Mutating a minibinder against a DUF4398 domain-containing protein

The target is a DUF4398 domain-containing protein from Gallionellales bacterium RIFCSPLOWO2_02_FULL_57_47. The site is a helical stretch near the C-terminal end of the sequence shown, where aliphatic side chains lie between lysines.

The target sequence, possibly one domain of the protein: MNKLSISAILAVASLSFSAGTMAQNMPKSEYKAAEKNIVAEYKSARVNCASFAGNARDICMAEAKGRDKVAKVELKTRYKPSRESGYQISVAKAEADYAVAKEKCDDRAGKAKKVCLKGAKAALVQAKSDAKAQLLLTLSSDIKAHEGADFVAKEQLKTPGASTTTNK

The starting minibinder, 78 residues long: NSILFKIIKEFIHALRQKLKGAPLDENTKYKIREALDKVEDELKKANPDDPEGLEKLADILEEIYIEFQDNIEEAEND

All structures here are predicted, and every binding outcome is computed from them rather than measured.

The binder presents two helices to the site. From helix 1, Leu4 rests on target Lys132 and Ala133, Ile7 on Ala133, Leu136 and Leu137, Phe11 on Leu139, Ser140 and Ile143, and Ala14 on Ile143, while Glu10 forms a salt bridge with Lys144. From helix 3, Pro51 and Glu52 meet target Val125, Glu55 lies against Lys128 and Lys132, and Tyr65 covers Leu139 and Ile143. Binder Ala58 also touches target Lys132, with which Asp59 and Glu62 form salt bridges. This design is the first running best, and each mutant is built on whichever design holds that place.

Binding after A14M+E62W is predicted to be much weaker. The mutant has no reliable placement on the target, so we can reason only from the old contacts. Methionine needs more room than alanine against target Ile143, and tryptophan gives up the salt bridge to Lys132 while adding a large ring. Either could be responsible.

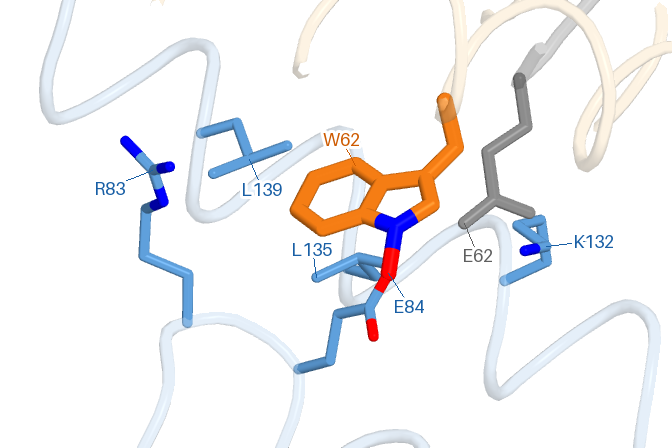
E62W near target Glu84, Lys132, Leu135 and Leu139, with the old side chain in gray, the new one in orange and target residues in blue. Only one of the repeated predictions is pictured each time, with dashes for its possible hydrogen bonds; the discussion ignores those that don't recur across predictions.

L4Y+A58H is expected to strongly disfavor complex formation. Binder Leu4 and Ala58 approach target Lys132 from different helices, and both become aromatic. Crowding around that lysine is plausible, although the modelled complex is too uncertain to show it.

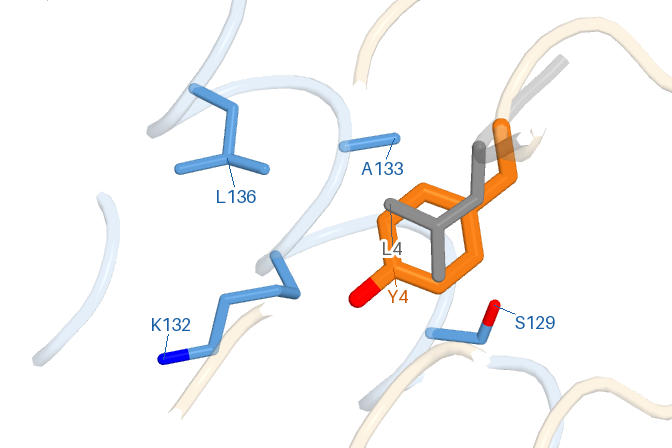
L4Y laid onto the earlier design's pose, with target Ser129, Lys132, Ala133 and Leu136.

For Q17F+E52W, the predicted outcome is a loss of affinity. Gln17 in binder helix 1 has no consistent partner, while Glu52 touches target Val125. An aromatic ring could in principle cover a valine, but no dependable binding mode emerges, and the two mutations cannot be separated.

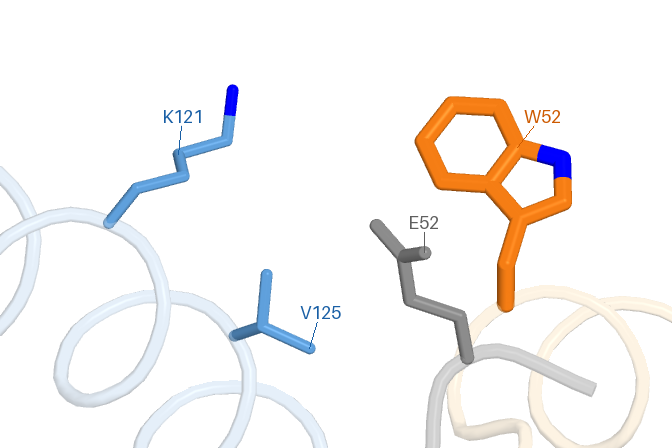
E52W beside target Lys121 and Val125.

In silico, L4I+D59V should lower affinity for the target. Binder Ile4 keeps target Ala133 but no longer reaches Lys132, and Val59 only grazes the lysine that aspartate held by charge. Binder Ala14 also comes off target Ile143. Both mutations loosen the hold on Lys132, which may explain the loss.

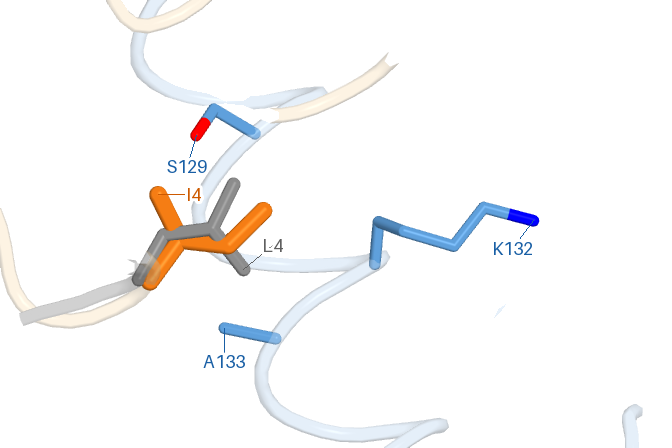
L4I with target Ser129, Lys132 and Ala133, the old binder laid onto the new pose.

A22I+A58D is predicted to make a far looser binder than the running best. Binder Ala22 is a loop residue without a regular target contact, whereas Ala58 sits against target Lys132. Aspartate might seem to suit a lysine, but a carboxylate is costly to bury, and this one adjoins the binder's own Asp59. That remains conjecture, since the mutant does not dock convincingly.

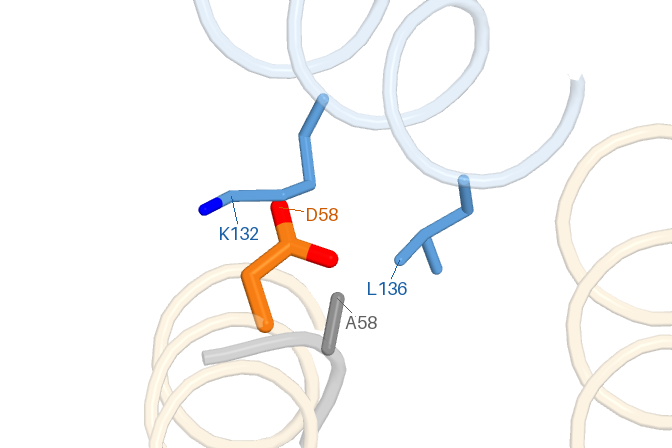
A58D laid onto the earlier design's pose, with target Lys132 and Leu136.

Modelled binding after F11W+A22N is much weaker, and the binder's position becomes uncertain. Its Phe11 lies on target Leu139, Ser140 and Ile143, where the larger indole may fit poorly. An effect of the asparagine on the binder's loop cannot be excluded.

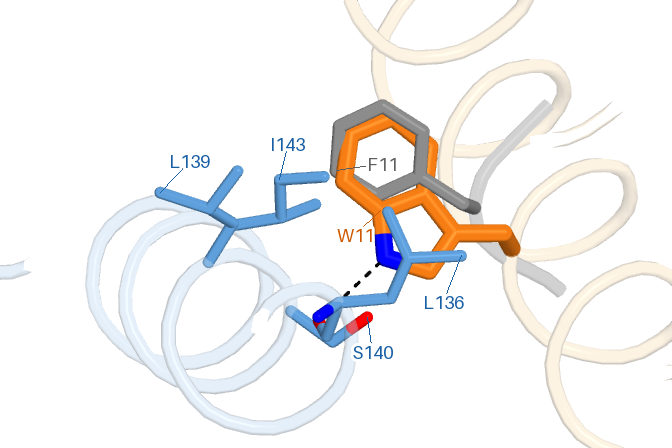
F11W among target Leu136, Leu139, Ser140 and Ile143.

E10F+E52W likely disfavors complex formation, according to the prediction. Phenylalanine cannot keep the salt bridge to target Lys144, and tryptophan again replaces the glutamate beside Val125. Both mutants carrying E52W have fared worse, but neither isolates it or gives a trustworthy structure.

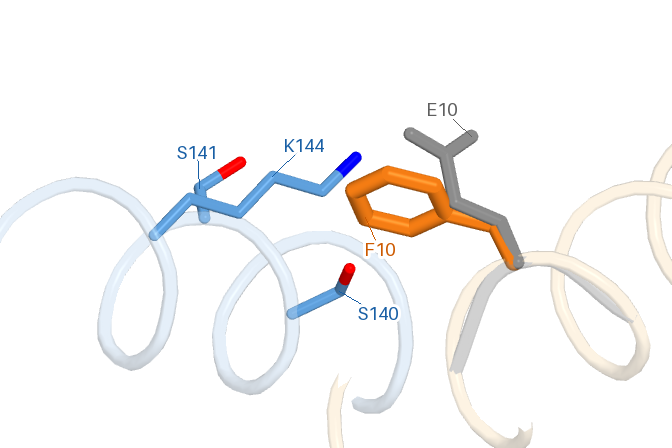
E10F laid onto the earlier design's pose, with target Ser140, Ser141 and Lys144.

The computed outcome for E10W+E62W is a large loss of affinity. The acids that paired with target Lys144 and Lys132 both become bulky neutral rings, and no well-defined complex results. Simply adding hydrophobic area along this face does not appear to be enough.

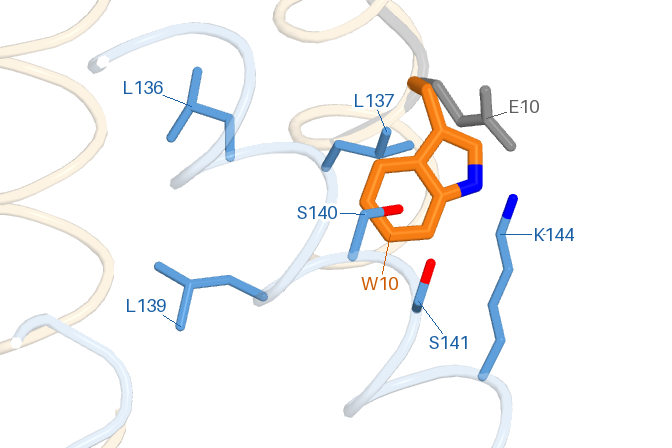
E10W laid onto the earlier design's pose, with target residues including Leu137, Ser140 and Lys144.

In silico, E10K+E52M should leave affinity about where it is. Neither new side chain holds a target contact, so the bridge to Lys144 and position 52's contact with Val125 disappear. Binder Glu55 also leaves target Lys132, while binder Lys18 settles against Ile143. The two replaced glutamates therefore look dispensable, unless the new contact compensates. The starting design remains the running best.

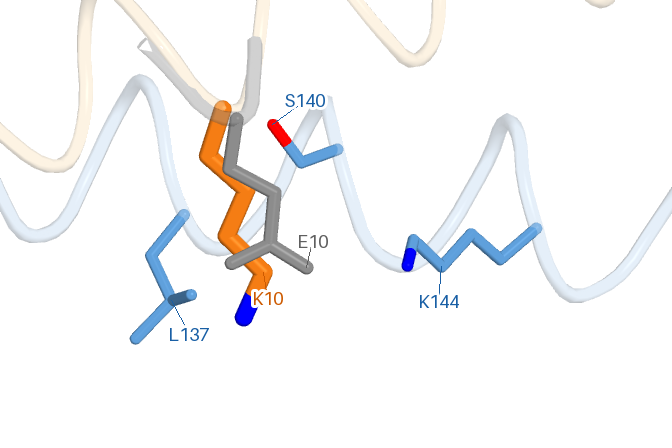
E10K with target Leu137, Ser140 and Lys144.

D59P+E62T is expected to give a much looser binder than the running best. It removes the salt bridges to target Lys132 and puts proline, which lacks a backbone amide hydrogen, inside helix 3. Lost charge pairing and a distorted helix are both reasonable explanations, with no credible docked structure to decide between them.

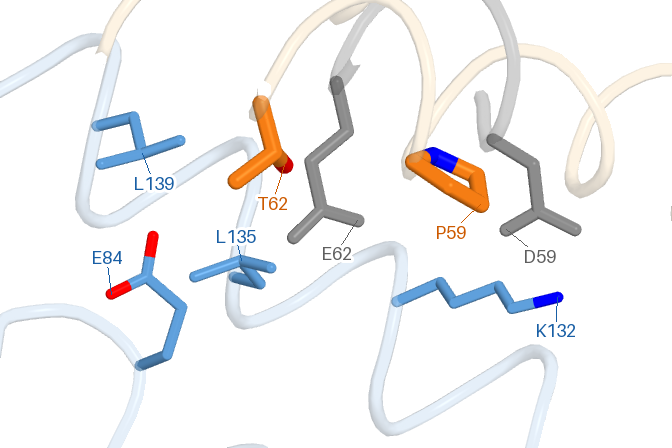
D59P+E62T near target Glu84, Lys132, Leu135 and Leu139.

Binding after E40Y+E62I is predicted to be stronger. Position 40, on binder helix 2, makes no lasting target contact before or after. Binder Glu62 paired with target Lys132 but also sat near the like-charged Glu84, and isoleucine instead nestles against target Leu135, Leu136 and Leu139. The binder shifts, so that its Phe11 reaches Leu136 and its Glu55 hydrogen-bonds to the backbone of Ser129, while its Glu10 and Ala14 lose Lys144 and Ile143, respectively.

My reading is that isoleucine relieves the repulsion and suits the leucines, where tryptophan may be too large and threonine too polar, although a contribution from Tyr40 is not ruled out. Both mutations are carried forward in the new running best.

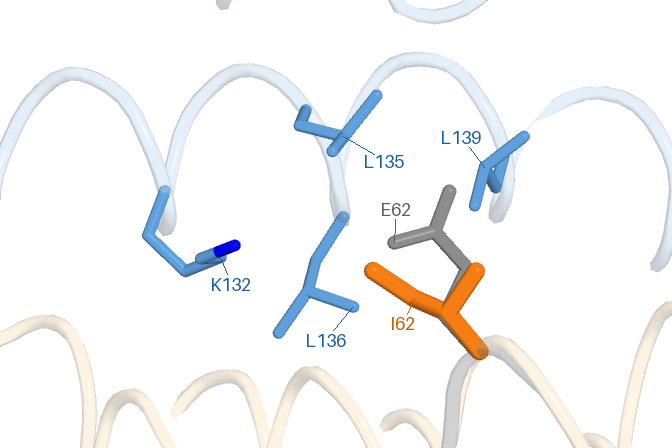
E62I with target Lys132, Leu135, Leu136 and Leu139, the old binder laid onto the new pose.

F11W+I60V is computed to strongly disfavor complex formation. The binder moves, yet Trp11 touches the same target residues as phenylalanine did, Leu136, Leu139, Ser140 and Ile143, and position 60 in helix 3 stays out of the interface. The contacts do not explain the loss. A second poor result with F11W casts suspicion on the indole, but the smaller valine could also weaken the binder's own packing.

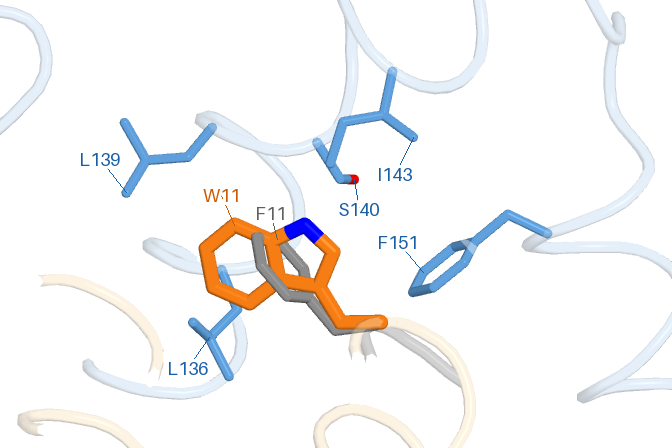
F11W with target Leu136, Leu139, Ile143 and Phe151, the old binder laid onto the new pose.

For K6T+P51I, the prediction is a loss of affinity. Binder Ile51 keeps proline's contact with target Val125, and position 6 in helix 1 has no regular partner in either form. The binder repositions, however, and its Leu4 leaves target Lys132. That contact also vanished with L4I+D59V, which suggests that it is useful.

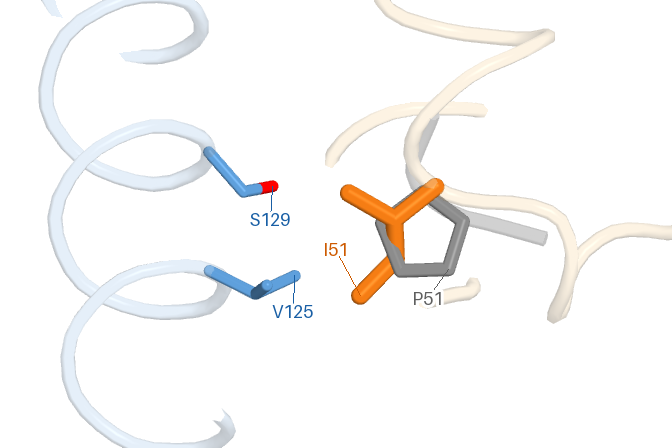
P51I with target Val125 and Ser129, the old binder laid onto the new pose.

In silico, I64G+E73D should sharply lower affinity. Neither of these helix 3 residues steadily engages the target in the running best, yet the mutant can no longer be placed reliably. Glycine and aspartate are poorer helix formers than the residues they replace, and glycine also removes a hydrophobic side chain, so I suspect damage to the binder's fold.

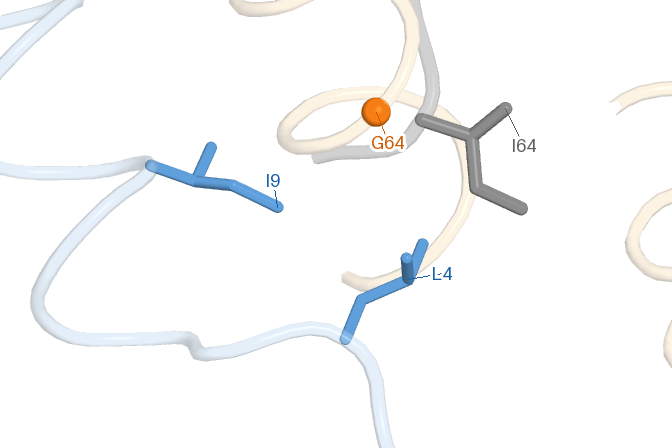
I64G laid onto the earlier design's pose, with the target's own Leu4 and Ile9.

I7A+R16Y is predicted to make a tighter binder than the running best. Despite its size, binder Ala7 still touches target Ala133, Leu136 and Leu137, while position 16, further along helix 1, has no consistent contact as arginine or tyrosine. As the binder resettles, its Ile8 meets target Leu136, its Glu10 regains the bridge to Lys144 and its Ala14 returns to Ile143, although Ile62 lets go of Leu135. A shorter side chain at position 7 may let helix 1 lie closer to the target, but its effect is not separated from that of R16Y. Both mutations join the running best.

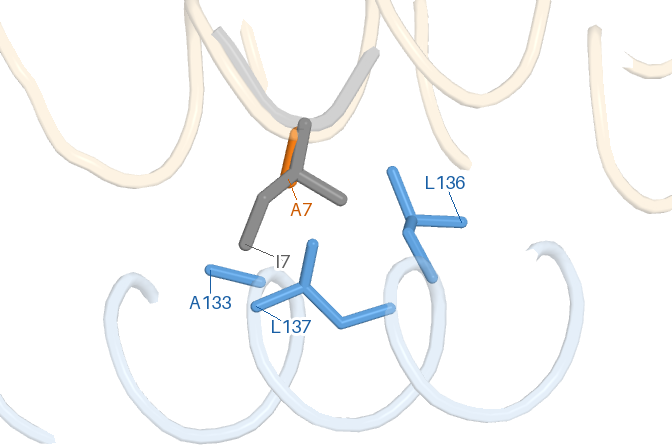
I7A with target Ala133, Leu136 and Leu137, the old binder laid onto the new pose.

Predicted binding after K20H+G21H is about the same. Binder His20, like the lysine before it, finds no stable partner. With a shift of the binder, His21 hydrogen-bonds to target Glu147, where glycine had no contact. A peripheral hydrogen bond competes with water and may add little. Neither mutation is kept.

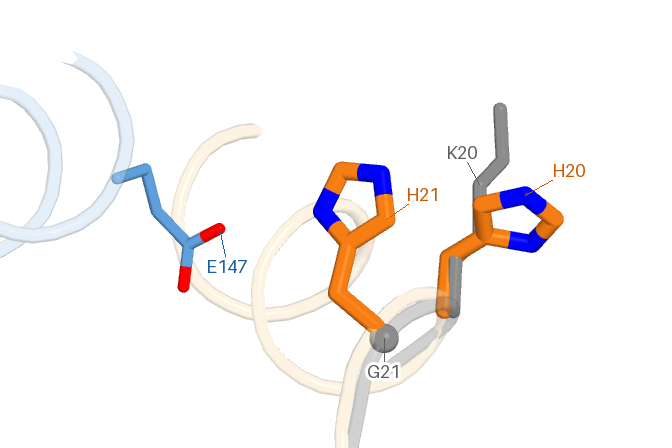
K20H+G21H with target Glu147.

The best design overall carries I7A+R16Y+E40Y+E62I. It is predicted to bind far better than the start, and its interface is modelled with confidence.

Its sequence is: NSILFKAIKEFIHALYQKLKGAPLDENTKYKIREALDKVYDELKKANPDDPEGLEKLADILIEIYIEFQDNIEEAEND

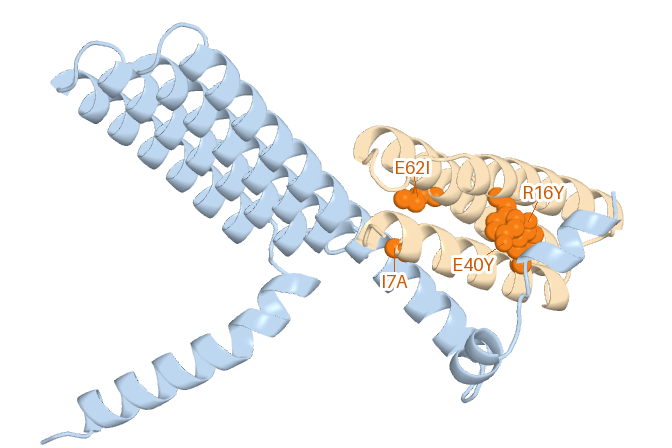
The whole final complex, with the target in pale blue, the binder in pale orange and the side chains that differ from the start as orange spheres.

For this target, the predictions favor a close-fitting hydrophobic face over Leu136, Leu139 and Ile143. On binder helix 1, that means leucine at 4 against target Ser129, Lys132 and Ala133, small side chains at 7 and 14, isoleucine at 8 on Leu136, and phenylalanine at 11 across the middle of the patch. Binder Leu15 and Lys18 extend the cover over Ile143, and Gln17 reaches target Phe151. On helix 3, they favor alanine at 58, a medium aliphatic residue such as isoleucine at 62 and tyrosine at 65, with Pro51 resting on target Val125. Binder Tyr16 and Tyr40 accompany the gains without a demonstrated role.

Among polar contacts, the favored design keeps binder Asp59 paired with target Lys132 and Glu55 bonded to the backbone of Ser129, while the bridge from Glu10 to target Lys144 looks more negotiable. The predictions argue against tryptophan at 11, 52 or 62, bulkier or acidic replacements at 58, loss of the acid at 59, and proline or glycine in the middle of helix 3. Because every mutant changes two residues, each of these preferences is an inference from paired mutations.